Engineer: The target is bacterial deoxyuridine 5'-triphosphate nucleotidohydrolase.

Target sequence: MVSIIKIKFLEKADKIYDLKRATDGSAGFDLVAITKNNILIKPSKSKIINCGISIEMPKNFEAQVRPRSGLALKNMITVLNAPGTIDSDYRGEICVILINHSSKTFIVERGMRIAQIVFLELPPLKLVKVNKLNESERGEGGFGSTGLKKN

Starting minibinder: MNKYVEMLLELRAEVIKSYGEKAEKEALSRTTLEVIDDLIEYINEEIANGTYDEETARFLLKQFLDWAEREYKKHPERQSVLDKVLEVQRRL

Predicted structure:
């Protein structure tokens, strides 16, 4: 069964977003800068970038904002709040805080892919207080020797 | 004054108090102050433009404070900053 994430577009962002994964196997969907004007991020500075969408997720989901590896590697741009958790009851605009770790000014233009969003289903679980935990095969010694010799 | 701007200014003051003249020199405090100032500017611009949304402001503050909590836990010499971060988190 396919879970449905509803997306509301702001500032004509529907003309820019294509709503597909970067590849069939990728974990995330691109987040795009939806700005009115170019935003300059000087060295060592940060800026808040509007992504022009808001979402509605099922209650058993969360979303995480993560940096794009290409921006991190080539431009030294990362998302300050990564992993930036979005709870299922958030209906505001998705924004990212970008930080420039480079020595060069980075220019954010409308339509630029600046981060990614990953959706995660939360398993139902219950935390139970106990006074003692069962030993694991790693045990108190920190080694899992059962696999090596039949250990 | 907007309540999230007030919270950010409280944290800003604590960073300045803790670091003194080093606040603009050390990477963590400089980044902290820069993000605070950008968040305040963003919120004030949204208010001035009539586009302020409290849910978005709270979200951004939460994201920043979660980052600050993780970073300042690594710096026991800056416990007063971490204490203020945690105090502000409880008020969200």
């Amino acid at each position: 069964m396919v879970s449905i994430i509803k997306i509301k577009f702001l500032e004509k962002a529907d003309k820019i977003y294509d709503l597909k994964r970067a590849t069939d196997g990728s974990a995330g969907f691109d987040l795009v800068a939806i700005t009115k004007n170019n935003i300059l991020i000087k060295p060592s500075k940060s800026k808040i970038i509007n992504c022009g969408i808001s979402i509605e997720m099922p209650k058993n989901f969360e979303a995480q904002v993560r940096p794009r590896s290409g921006l991190a590697l080539k431009n030294m741009i990362t998302v300050l709040n990564a992993p930036g958790t979005i709870d299922s009851d958030y209906r505001g605009e998705i924004c990212v805080i970008l930080i420039n770790h480079s020595s060069k000014t980075f220019i954010v233009e409308r339509g630029m892919r600046i981060a990614q969003i990953v959706f995660l289903e939360l398993p139902p679980l219950k935390l139970v207080k106990v006074n003692k935990l069962n030993e694991s095969e790693r045990g108190e010694g920190g080694f899992g020797s059962t696999g090596l010799k039949k250990n | 004054m907007n309540k999230y701007v007030e919270m950010l200014l409280e944290l800003r003051a604590e960073v300045i108090k803790s670091y003194g003249e080093k606040a603009e020199k050390e990477a963590l405090s400089r980044t902290t102050l820069e993000v605070i100032d950008d968040l305040i500017e963003y919120i004030n611009e949204e208010i001035a433009n009539g586009t302020y949304d409290e849910e978005t402001a709270r979200f951004l503050l939460k994201q920043f404070l979660d980052w600050a909590e993780r970073e300042y836990k690594k710096h026991p010499e800056r416990q007063s900053v971490l204490d203020k971060v945690l105090e502000v988190q409880r008020r969200l």

Analyst: The structures and binding effects described here, however plausible, are computed predictions rather than measurements.

Engineer: The first round puts E41→W into the binder. What happens?

Analyst: It ranks far worse than the start. E41 only grazes target K47, and with tryptophan the model cannot place the binder reliably. So light a contact explains little, though the glutamate's negative charge may matter near that lysine.

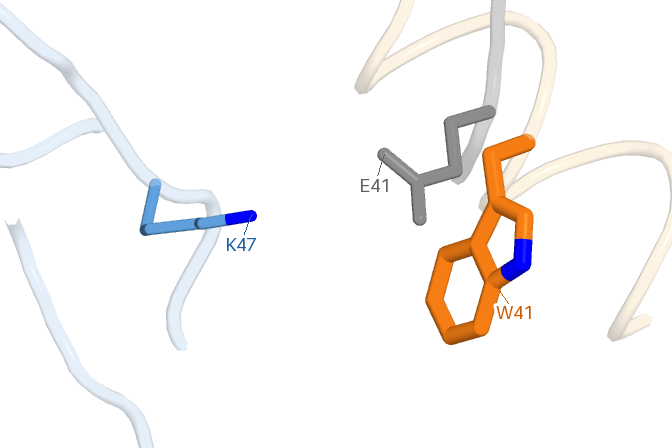
E41→W beside target K47, with the old side chain gray, the new one orange and target residues blue. In every panel, a dashed line is a polar contact in that particular model; only those that persist from model to model count as bonds in the text.

Engineer: How does E34→K compare with the start?

Analyst: It is a far poorer predicted binder. E34 rests against target K45 and S46, forming a salt bridge with the first and a hydrogen bond to the second's backbone. The variant has no dependable pose, plausibly because reversing the charge turns attraction into repulsion.

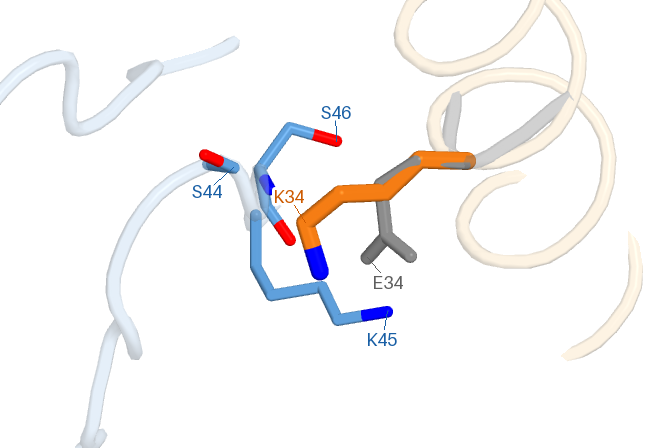
E34→K overlaid on the earlier design's pose, with target S44, K45 and S46.

Engineer: What about W67→K, in helix 3?

Analyst: By the model, it is much less likely to bind. W67 lies against L80 in a target loop, and no clear docking emerges with lysine. A flexible, charged side chain probably covers that leucine poorly compared with a broad ring.

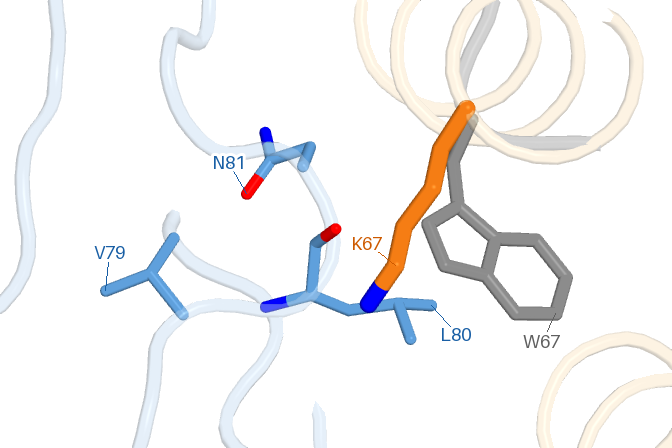
W67→K superimposed on the earlier design's pose, with target V79, L80 and N81.

Engineer: And Y42→S, in helix 2?

Analyst: It underperforms badly in silico. Y42 leans on target strand residues I48 and N50 and hydrogen bonds to N50. The serine variant's placement is uncertain. Serine keeps a hydroxyl, but presumably lacks the reach and surface for either job.

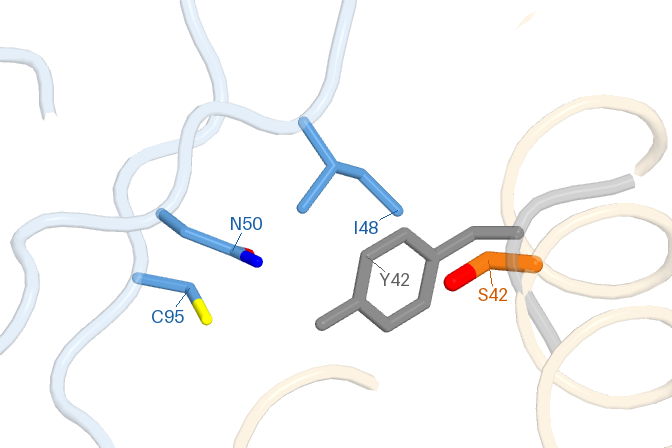
Y42→S with target I48, N50 and C95.

Engineer: What does V35→N do?

Analyst: The modelled interaction gets much weaker. V35 makes a nonpolar contact with target L80, while the variant yields no trustworthy complex. Burying a polar amide against leucine likely costs hydrogen bonds to water without replacing them.

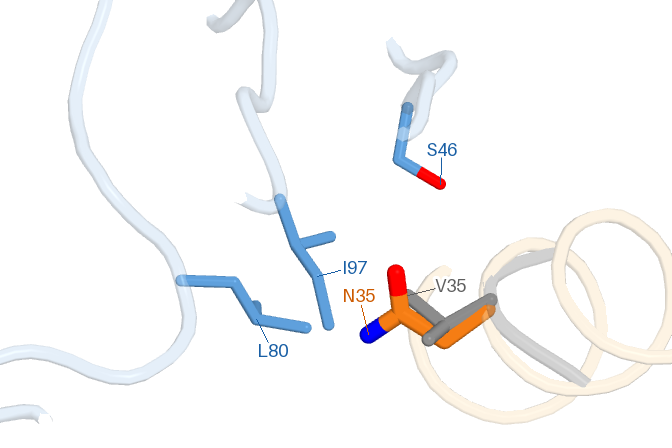
V35→N laid over the earlier design's pose, with target S46, L80 and I97.

Engineer: How does R30→P fare?

Analyst: It ranks far below the start. R30 only brushes target S44, yet the proline variant cannot be placed with confidence. Proline restricts the backbone and lacks an amide hydrogen, so it may distort helix 2.

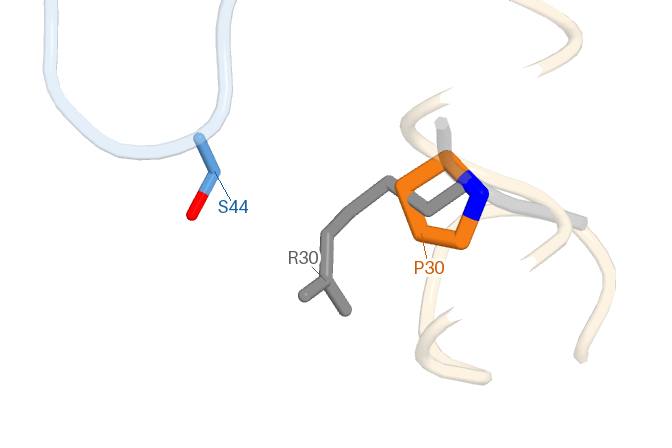
R30→P near target S44.

Engineer: What comes of D38→N?

Analyst: The ranking is about level, so the start remains the current lead. D38, in helix 2, sits against target K47 and I48 and hydrogen bonds to the I48 backbone. N38 instead bonds to target S46, through both its backbone and side chain. The trade appears even, suggesting that the negative charge is dispensable here.

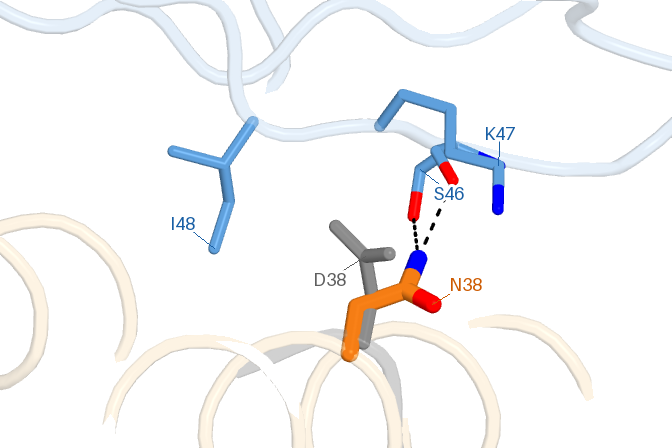
D38→N with target S46, K47 and I48.

Engineer: And R30→M?

Analyst: This is a poorer predicted binder, though the drop is smaller than with proline. The faint contact with target S44 again gives way to an uncertain pose. Methionine suits helices, so backbone distortion is unlikely to explain both results. Arginine's charge or polarity may help, but the contacts don't show how.

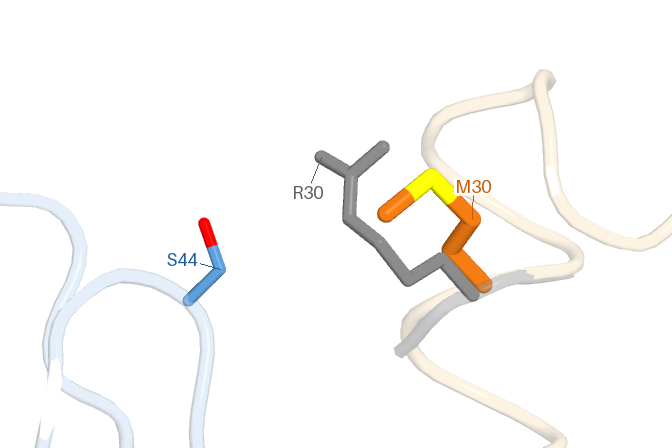
R30→M near target S44.

Engineer: What happens with L60→P?

Analyst: Binding becomes far less likely, by the model. L60 nestles against target I48, C95 and I97, a hydrophobic patch on the strands, and no reliable arrangement is found with proline. The substitution probably both removes that packing and disrupts helix 3.

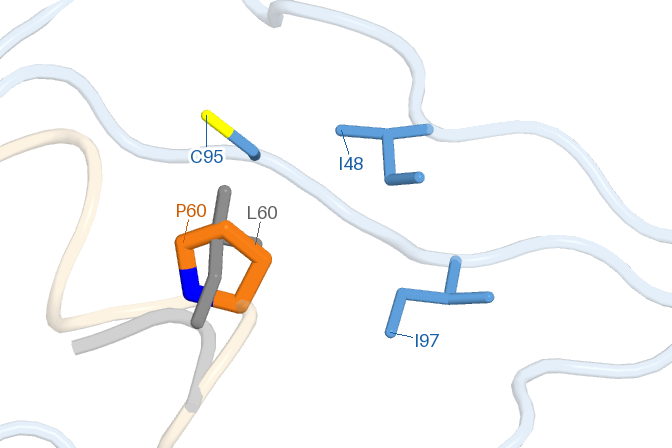
L60→P facing target I48, C95 and I97.

Engineer: Where does Y42→M land?

Analyst: It ranks far worse than the start. Tyrosine's contacts with target I48 and N50 give way to an unresolved complex. Methionine offers nonpolar bulk, but neither a ring nor a side-chain hydrogen bond donor, so hydrophobicity alone seems insufficient.

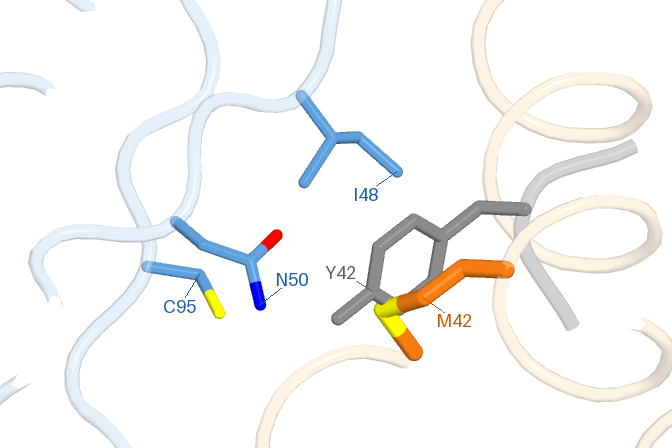
Y42→M with target I48, N50 and C95.

Engineer: How about V35→T?

Analyst: In silico, it underperforms by a wide margin. Threonine nearly matches the shape of the valine that meets target L80, but swaps a methyl for a hydroxyl, and no convincing pose results. Together with asparagine, this suggests the position needs to be nonpolar.

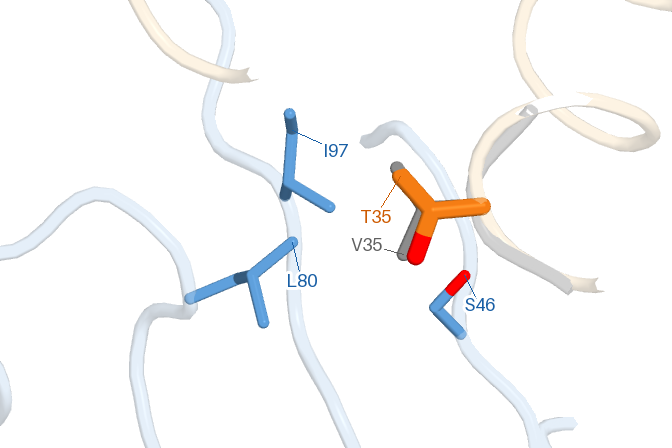
V35→T overlaid on the earlier design's pose, with target S46, L80 and I97.

Engineer: What does D38→G give?

Analyst: It ranks better and becomes the current lead. Aspartate's packing against target K47 and I48 and its backbone hydrogen bond disappear, leaving glycine just skimming I48. Those losses don't explain the gain. Perhaps removing the side chain relieves crowding or avoids burying a polar group, which asparagine would not achieve.

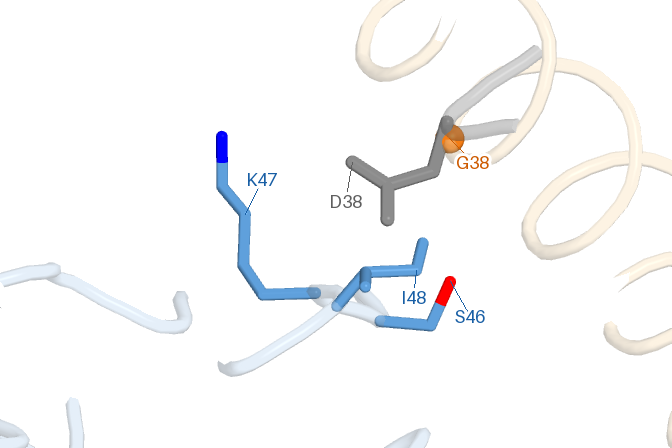
D38→G with target S46, K47 and I48.

Engineer: With G38 carried forward, what does F59→W do?

Analyst: The modelled interaction gets stronger, and the substitution is kept. F59, in helix 3, contacts target I86 and Y90. W59 retains both, reaches target C95 and hydrogen bonds to the backbone of target T85. The larger ring and its NH donor seem to outweigh a hydrogen bond lost between binder Q63 and target N81.

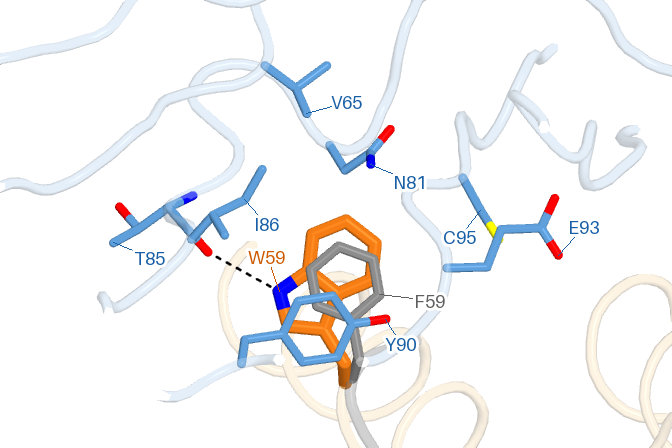
F59→W among target residues including T85, I86, Y90 and C95.

Engineer: And Y42→W on top of G38 and W59?

Analyst: It outperforms the current lead in silico and takes its place. Like tyrosine, tryptophan covers target I48 and hydrogen bonds to target N50, although it no longer packs against N50. Given serine and methionine, an aromatic ring bearing a donor appears to be what fits.

Elsewhere, binder T56 gains packing against target E93, binder E46 comes near that same negative charge, and binder E34 loses its bond to the target S46 backbone. These mixed changes leave the source of the gain unclear.

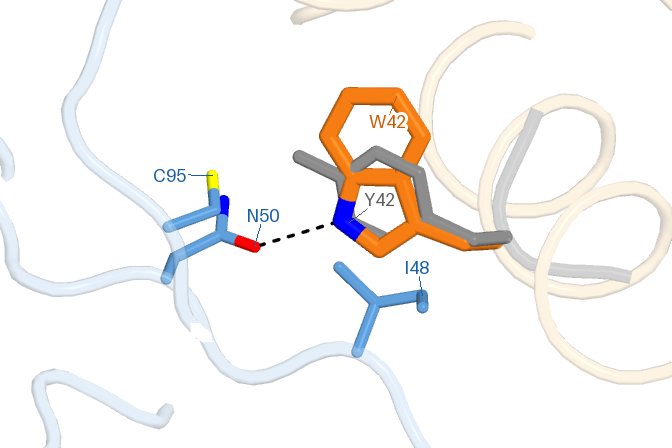
Y42→W with target I48, N50 and C95.

Engineer: What follows from adding T56→Y to that design?

Analyst: The result is a much poorer predicted binder than the current lead. T56, in helix 3, fits against target E93 and hydrogen bonds to its backbone. With tyrosine the docking is unreliable, possibly because the ring is too large to sit so close to that loop.

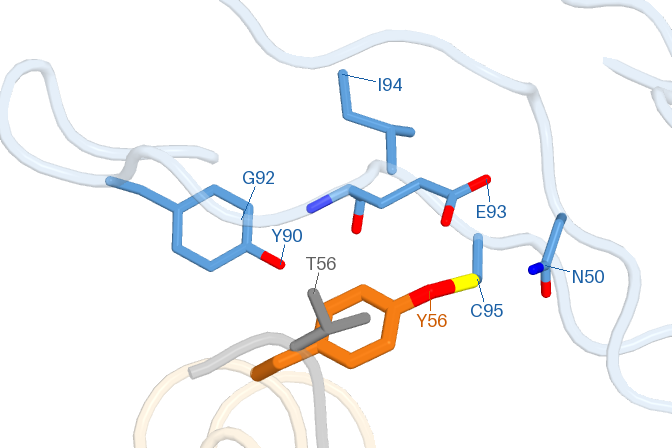
T56→Y among target residues including Y90, G92, E93 and C95.

Engineer: And N49→I?

Analyst: It ranks about the same, and the current lead stands. Asparagine and isoleucine alike make only glancing contact with target K36, so this helix 2 position probably contributes little.

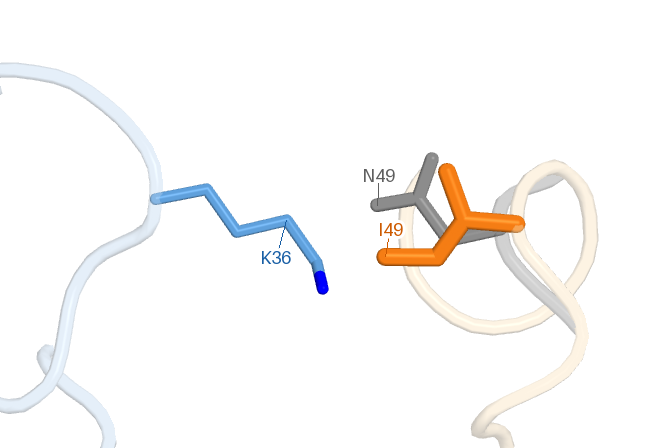
N49→I near target K36.

Engineer: Which design is best overall?

Analyst: The one carrying D38→G + F59→W + Y42→W, which ranks far better than the start and has a confidently predicted interface.

Its sequence: MNKYVEMLLELRAEVIKSYGEKAEKEALSRTTLEVIDGLIEWINEEIANGTYDEETARWLLKQFLDWAEREYKKHPERQSVLDKVLEVQRRL

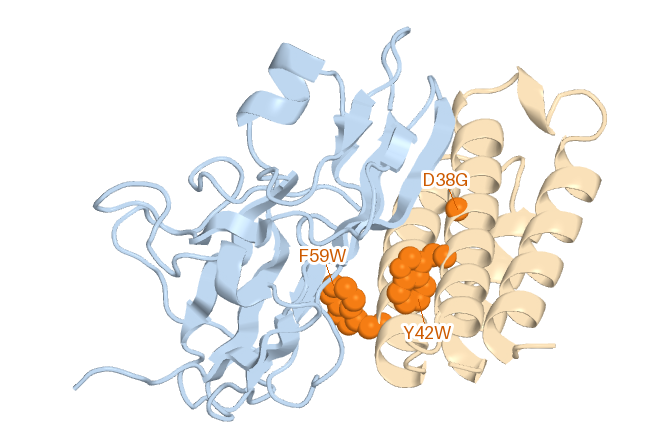
The whole final complex, with the target pale blue, the binder pale orange and side chains that differ from the start as orange spheres.

Engineer: So what does this target want from a binder?

Analyst: The predictions favor a hydrophobic face across helices 2 and 3. Binder V35 and W67 cover target L80, binder L39 meets target I48, and binder L60 sits on target I48, C95 and I97. At binder positions 42 and 59 they favor tryptophan, which combines packing with hydrogen bonds to target N50 and the T85 backbone, respectively. Glycine is the best of the residues tried at binder position 38.

Around that face, the modelled complex has salt bridges from binder E34 and E41 to target K45 and K47, while binder E55, T56 and Q63 hydrogen bond to the target backbone. On the binder, the predictions argue against polar side chains at 35, lysine at 34 or 67, losing the ring at 42, bulky aromatics at 41 or 56, replacing R30, and proline in either helix.